Researcher: The site features a phenylalanine on a helix of the target, the copper resistance protein CopZ from Longimonas, with acidic residues nearby.

The target's sequence is MATQPLTLLIDGMNCNHCVQAVTDALADLDGVDVGTVSIGEAQIHFDADDAAYDALFSAIDDAGFDLVSVEAR

The starting minibinder's is SSPAERAVKALIKILREFVREVIRDFEPDDAERVEEIVDELEEIAEHPSKEFQREIVRNMTKLWKIFRKYPKHKRRFVRILKDIVMALIA

Modelled complex:
């Protein structure tokens, strides 16, 4: 299955600890390859199926943040 | 409007119909919140702005936080969520 490069915009990421928390949460997901994570933004490669989208929202929420945009690239 | 905006508008109509089918299963405060969020999504779809994608995703995130409390309906919601996100990034 082809993976898709995505940029996630994430509210609440205001510090370096936040960046690590998001990195760790995304790295735990099956089918997600974490690229660059910075304040407010995460770049990933992602296999887009139903379970993967739910897991993505769950990982961001569990880390204490809000997913506010998903952009291809 | 763009093809993405038209596709999302159609999917929000599907979301509205789904909510109408299942809303009586929700706690009253959750039901009120879901109705408010879907109303906002419909308004965004009727008046797309430069922030269209962010406005849609932000509100879908709010709905997701409520629907996770209702596992009976979660699978159908997640399918609609996937379709909307796919339309936004197409």
């Amino acid at each position: 299955m082809a993976t898709q490069p995505l940029t996630l915009l994430i509210d609440g990421m205001n510090c370096n600890h936040c960046v690590q928390a998001v990195t760790d949460a995304l790295a735990d997901l099956d089918g997600v390859d974490v690229g660059t994570v910075s304040i407010g933004e995460a770049q990933i490669h992602f296999d887009a199926d139903d379970a993967a989208y739910d897991a993505l929202f769950s990982a961001i929420d569990d880390a204490g943040f809000d997913l506010v945009s998903v952009e291809a690239r | 409007s763009s093809p993405a905006e038209r596709a999302v508008k159609a999917l929000i109509k599907i979301l509205r119909e789904f909510v109408r089918e299942v809303i009586r299963d929700f706690e009253p405060d959750d039901a009120e919140r879901v109705e408010e969020i879907v109303d906002e999504l419909e308004e965004i779809a009727e008046h797309p702005s430069k922030e269209f994608q962010r406005e849609i995703v932000r509100n879908m995130t709010k709905l997701w936080k409520i629907f996770r409390k209702y596992p009976k309906h979660k699978r159908r919601f997640v399918r609609i969520l996937k379709d909307i996100v796919m339309a936004l990034i197409a």

How does the binder sit there?

Modeller: Its third and fourth helices cover that target helix and the neighbouring strand. All structures and outcomes here are computed, not measured. Each round swaps binder residues in the reference, the best design so far.

Researcher: Ala4 has no steady target contact, and Val85 rests on target Tyr53 and Val70. Would Ala4Lys with Val85Ile hurt binding?

Modeller: No, it should help, and this becomes the reference. Lys4 makes no steady contact, while Ile85 keeps both partners. Its extra carbon may fill the space better, though neither swap is tested alone.

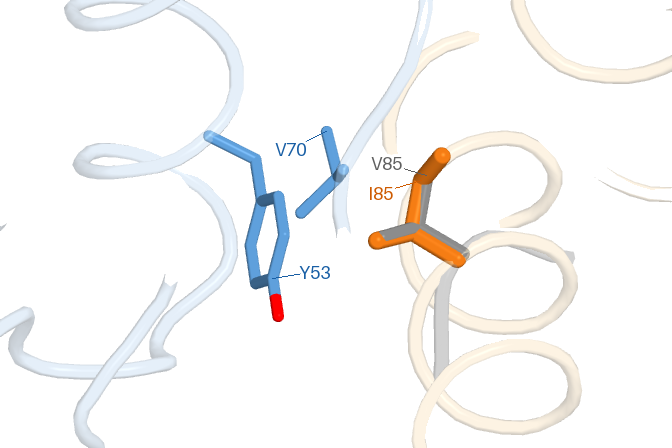
Val85Ile beside target Tyr53 and Val70, with the old side chain gray, the new one orange and target residues blue. Each close-up shows one of several predicted models, with close polar atoms joined by dashes; some don't hold up in repeat predictions, and the text doesn't count them.

Researcher: Ile89 lies against target Gln4, Val70 and Glu71. Does Ile89Ala help or hurt?

Modeller: It's predicted to hurt badly. No reliable binding pose emerges, probably because a methyl group cannot cover this patch of strand.

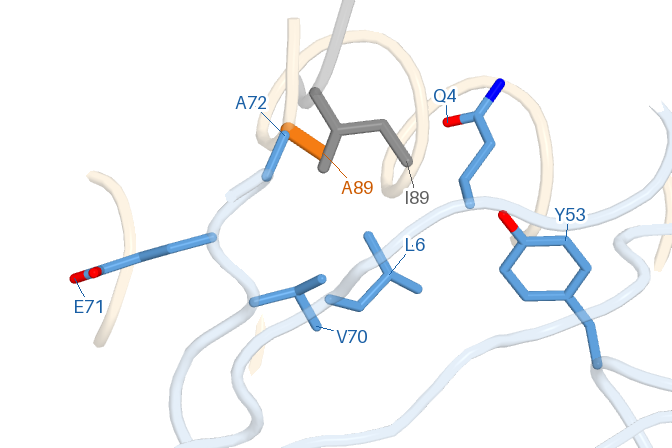
Ile89Ala with target Gln4, Val70 and Glu71.

Researcher: Arg54 grazes target Leu9, Val68 and Ser69, while Arg68 and Lys74 form salt bridges to target Asp61 and Asp54. If built, would Arg54Ile, Arg68Thr and Lys74Glu together beat the reference?

Modeller: Probably not; the variant is predicted to fall far short, with no dependable placement. Removing positive charges and adding a negative one plausibly suits this acidic surface poorly.

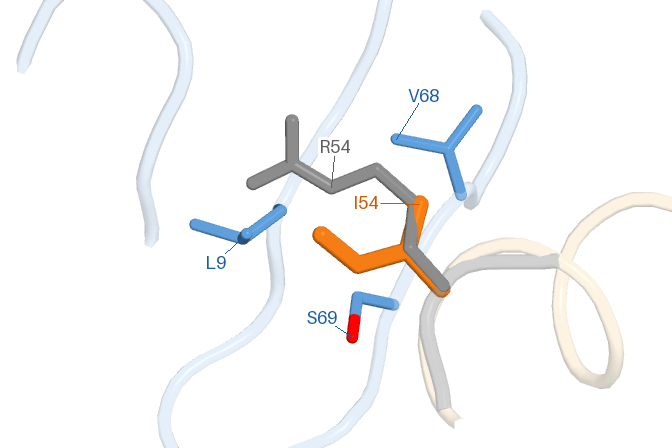
Arg54Ile, laid onto the reference pose, with target Leu9, Val68 and Ser69.

Researcher: Arg79 forms a salt bridge with target Asp50. Would Arg79His weaken binding?

Modeller: No, likely no real effect, so Arg79 stays. Histidine touches Asp50 and hydrogen-bonds to it, which may be an adequate substitute.

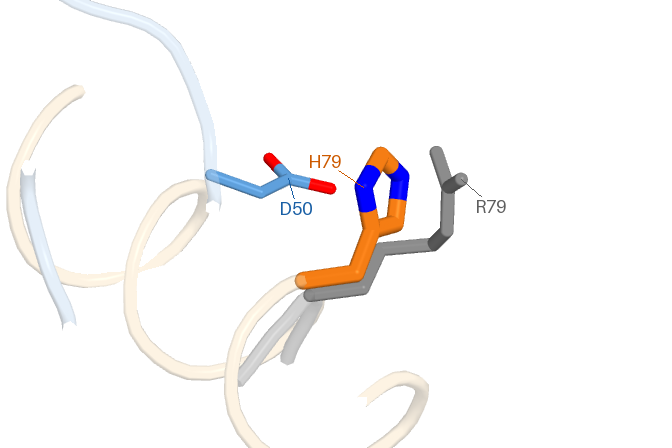
Arg79His with target Asp50.

Researcher: Back at Ile89, on target Gln4, Val70 and Glu71, is Ile89Val a help or a hindrance?

Modeller: Neither, by prediction, so isoleucine remains. Valine contacts target Leu6, Val70, Glu71 and Ala72, and its backbone hydrogen-bonds to Gln4. A branched hydrophobic group seems to supply what alanine lacks.

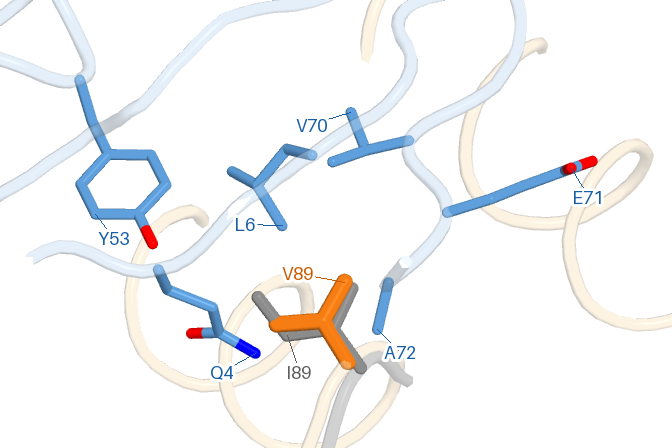
Ile89Val with target Gln4, Leu6, Val70, Glu71 and Ala72.

Researcher: Lys82 touches target Asp49, Asp50 and Tyr53, with a salt bridge to Asp50. Would a Lys82Leu variant outdo the reference?

Modeller: Probably not; it's expected to be far weaker. The prediction finds no convincing pose, perhaps because a bulky, greasy group sits badly beside carboxylates.

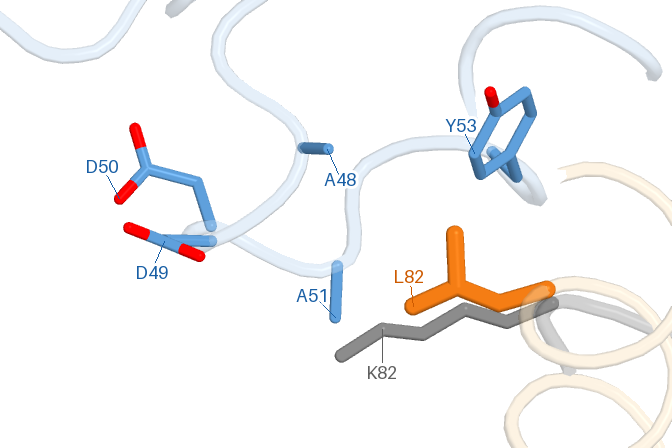
Lys82Leu with target Asp49, Asp50 and Tyr53.

Researcher: Thr61 hydrogen-bonds to the backbone of target Leu67, Lys82 pairs with target Asp50, and Ile85 meets target Tyr53 and Val70. Would Thr61Leu, Lys82Asp and Ile85Trp do harm?

Modeller: Yes, they're predicted to hurt. Leu61 touches target Phe57, Leu67 and Val68 but cannot make that hydrogen bond, and Asp82 only brushes Tyr53. Trp85 reaches Phe57, while binder Ile89 loses Val70. Crowding, charge repulsion or the missing bond could each contribute.

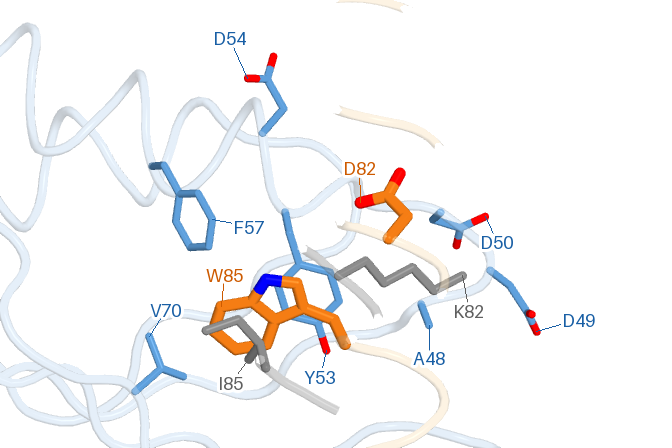
Ile85Trp and Lys82Asp with target Asp50, Tyr53, Phe57 and Val70.

Researcher: With Lys82 still against target Asp49, Asp50 and Tyr53, does Lys82Arg help or hurt?

Modeller: Neither, in the model, and it isn't adopted. Arginine keeps the Asp50 salt bridge and the Tyr53 contact, apparently doing much the same job.

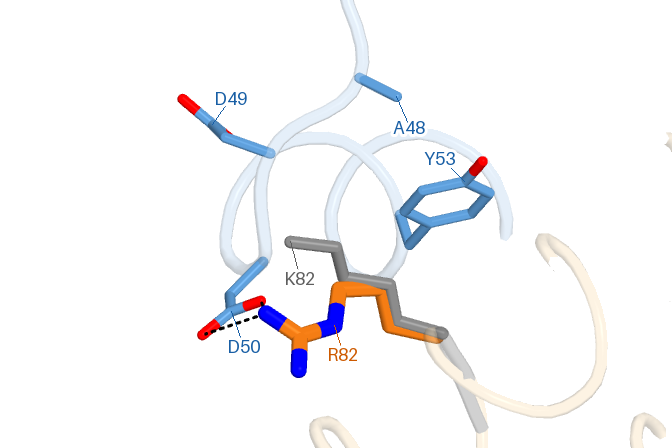
Lys82Arg with target Asp49, Asp50 and Tyr53.

Researcher: Arg68 and Lys74 pair with target Asp61 and Asp54, and Leu81 sits on target Phe57. Could Arg68Phe, Lys74Phe and Leu81Tyr overtake the reference?

Modeller: Probably not; the computed result is far worse, without a trustworthy pose. The rings cannot replace the salt bridges, and tyrosine may crowd Phe57.

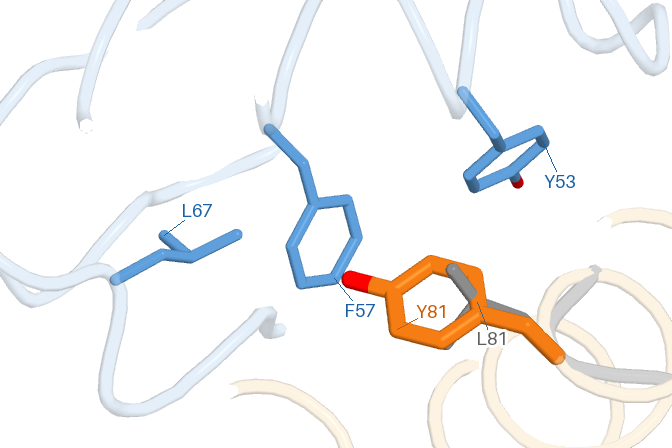
Leu81Tyr, laid onto the reference pose, with target Tyr53, Phe57 and Leu67.

Researcher: Would Lys82Ser, in place of the lysine contacting target Asp49, Asp50 and Tyr53, hurt binding?

Modeller: No, it should actually help, and it's carried forward. Serine scarcely reaches Tyr53, but binder Ile85 gains target Phe57 and binder Ile89 gains Tyr53. Binder Trp64 and Lys74 lose their bonds to target Asp54. A small polar residue may let the helix settle differently, so lost charge alone doesn't explain the leucine result.

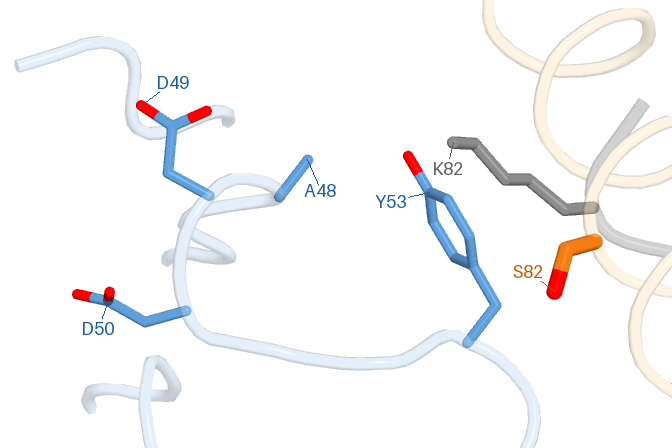
Lys82Ser with target Asp49, Asp50 and Tyr53.

Researcher: Gln53 hydrogen-bonds to the backbone of target Val70. Is Gln53Asn a gain or a loss?

Modeller: A predicted gain, giving a new reference. Asparagine keeps that bond and adds one to target Ser69, although binder Arg54 loses a salt bridge to target Glu71. The shorter amide seems to fit the strand better.

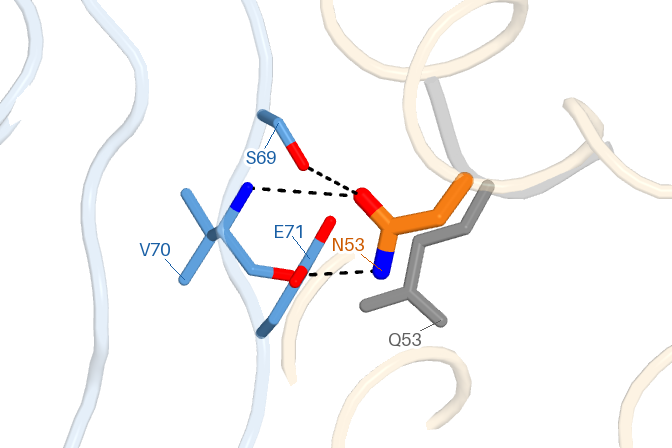
Gln53Asn with target Ser69, Val70 and Glu71.

Researcher: Val78 leans on target Asp54. If made, would Val78Tyr bind better?

Modeller: Probably not; they're expected to be even, so valine stays. The ring touches the same aspartate and finds no new partner.

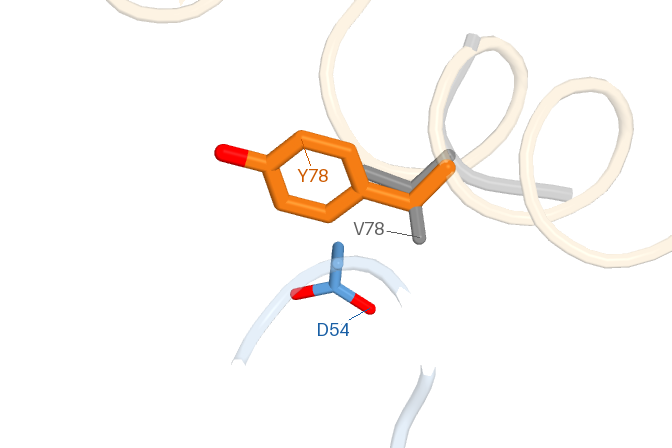
Val78Tyr with target Asp54.

Researcher: Arg58 pairs with target Asp11 and touches Val68. Trp64 covers target Phe57, Ser58 and Asp61, and Met86 meets target Tyr53. Would Arg58Lys, Trp64Tyr and Met86Glu hurt?

Modeller: No, they should help, and all three enter the reference. Lys58 keeps only Val68. Tyr64 retains Phe57 and Ser58 and hydrogen-bonds to target Asp54, including its backbone, while Glu86 hydrogen-bonds to Tyr53. These bonds may outweigh the lost contacts, but no single swap can take the credit.

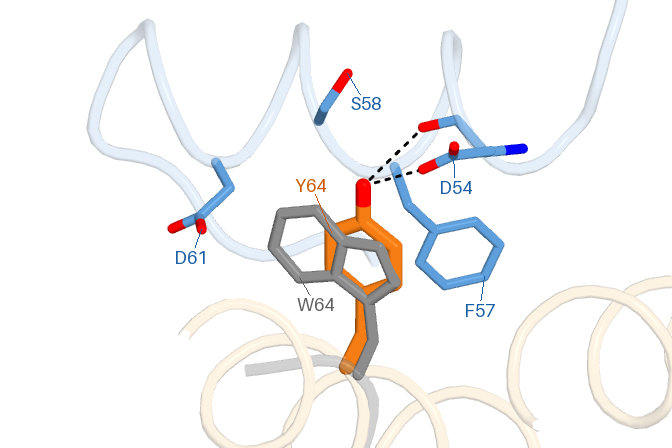
Trp64Tyr with target Asp54, Phe57, Ser58 and Asp61.

Researcher: Lys58 touches target Val68, Tyr64 engages target Asp54, Phe57 and Ser58, and Leu81 meets that same Phe57. Do Lys58Val, Tyr64Lys and Leu81Ile help or hurt?

Modeller: They hurt greatly, by prediction. Val58 and Ile81 keep their partners, and Lys64 still touches Phe57 and Ser58. It forms a salt bridge with Asp54, while binder Lys74 loses its own. Losing the ring may matter, though the contacts don't explain so large a drop.

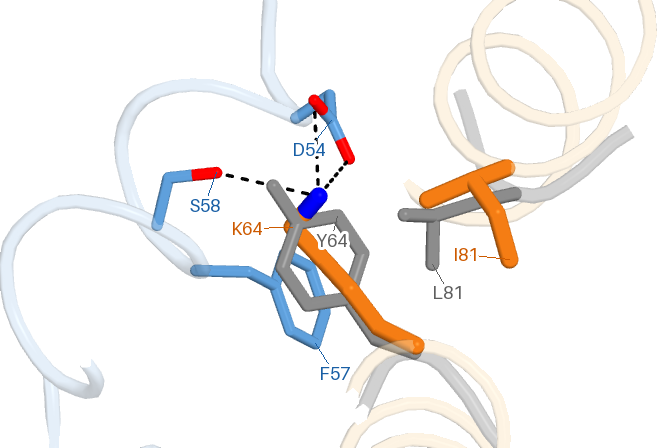
Tyr64Lys and Leu81Ile with target Asp54, Phe57 and Ser58.

Researcher: Asn53 bonds to target Ser69 and Val70, and Ser82 skims target Tyr53. Would reverting both, with Asn53Gln and Ser82Lys, beat the reference?

Modeller: Probably not; it should fall short. Gln53 loses the Ser69 bond. Lys82 touches target Asp49, Asp50 and Tyr53 without a salt bridge, and binder Glu86 loses its Tyr53 bond. This agrees with the earlier single swaps favoring shorter side chains.

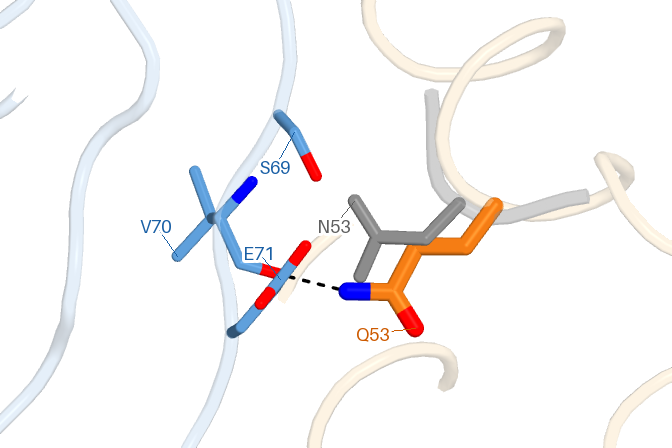
Asn53Gln with target Ser69, Val70 and Glu71.

Researcher: Lys74 pairs with target Asp54, and Leu81 rests against target Phe57. Would Lys74Gly with Leu81Gly hurt binding?

Modeller: Yes, it's predicted to hurt severely. Neither glycine holds a steady contact. Both the lost side chains and glycine's tendency to loosen helices could be responsible.

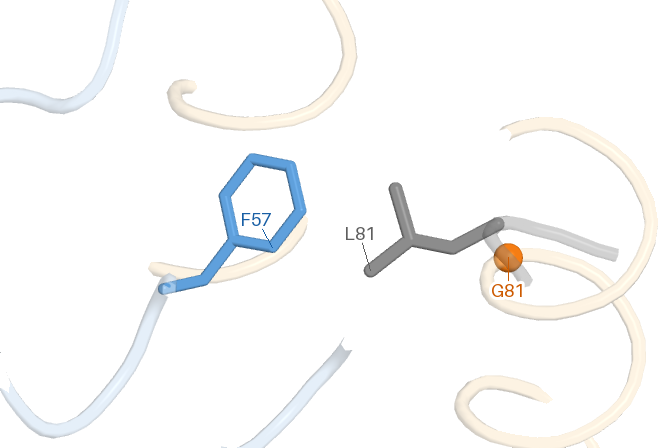
Leu81Gly with target Phe57.

Researcher: Which design comes out best?

Modeller: The one carrying Ala4Lys, Gln53Asn, Arg58Lys, Trp64Tyr, Lys82Ser, Val85Ile and Met86Glu. It is predicted to bind far better than the start, with a confidently modelled interface.

Its sequence is SSPKERAVKALIKILREFVREVIRDFEPDDAERVEEIVDELEEIAEHPSKEFNREIVKNMTKLYKIFRKYPKHKRRFVRILSDIIEALIA

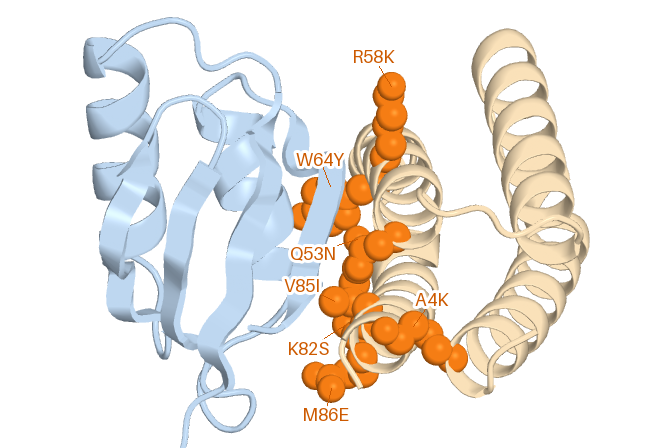
The final complex, with the target pale blue, the binder pale orange and side chains that differ from the start as orange spheres.

Researcher: What does this target want from a binder?

Modeller: The predictions favor hydrophobic cover over target Tyr53, Phe57 and Val70, supplied by binder Leu81, Ile85 and either isoleucine or valine at 89. Along the target's strand, they favor hydrogen bonds from binder Asn53 and Thr61. Binder Tyr64 combines contact with target Phe57 and bonding to Asp54, while binder Arg54, Lys65, Arg68 and Lys74 pair with the surrounding aspartates. Apart from 53 and 89, the evidence for these positions comes from contacts or grouped swaps.

At binder position 82, small, polar serine is preferred even over a salt bridge, while 78 and 79 tolerate the changes tried. The predictions argue against alanine at 89, leucine at 82, and combinations that strip the positive charges or greatly shrink or enlarge the hydrophobic side chains facing the target's phenylalanine.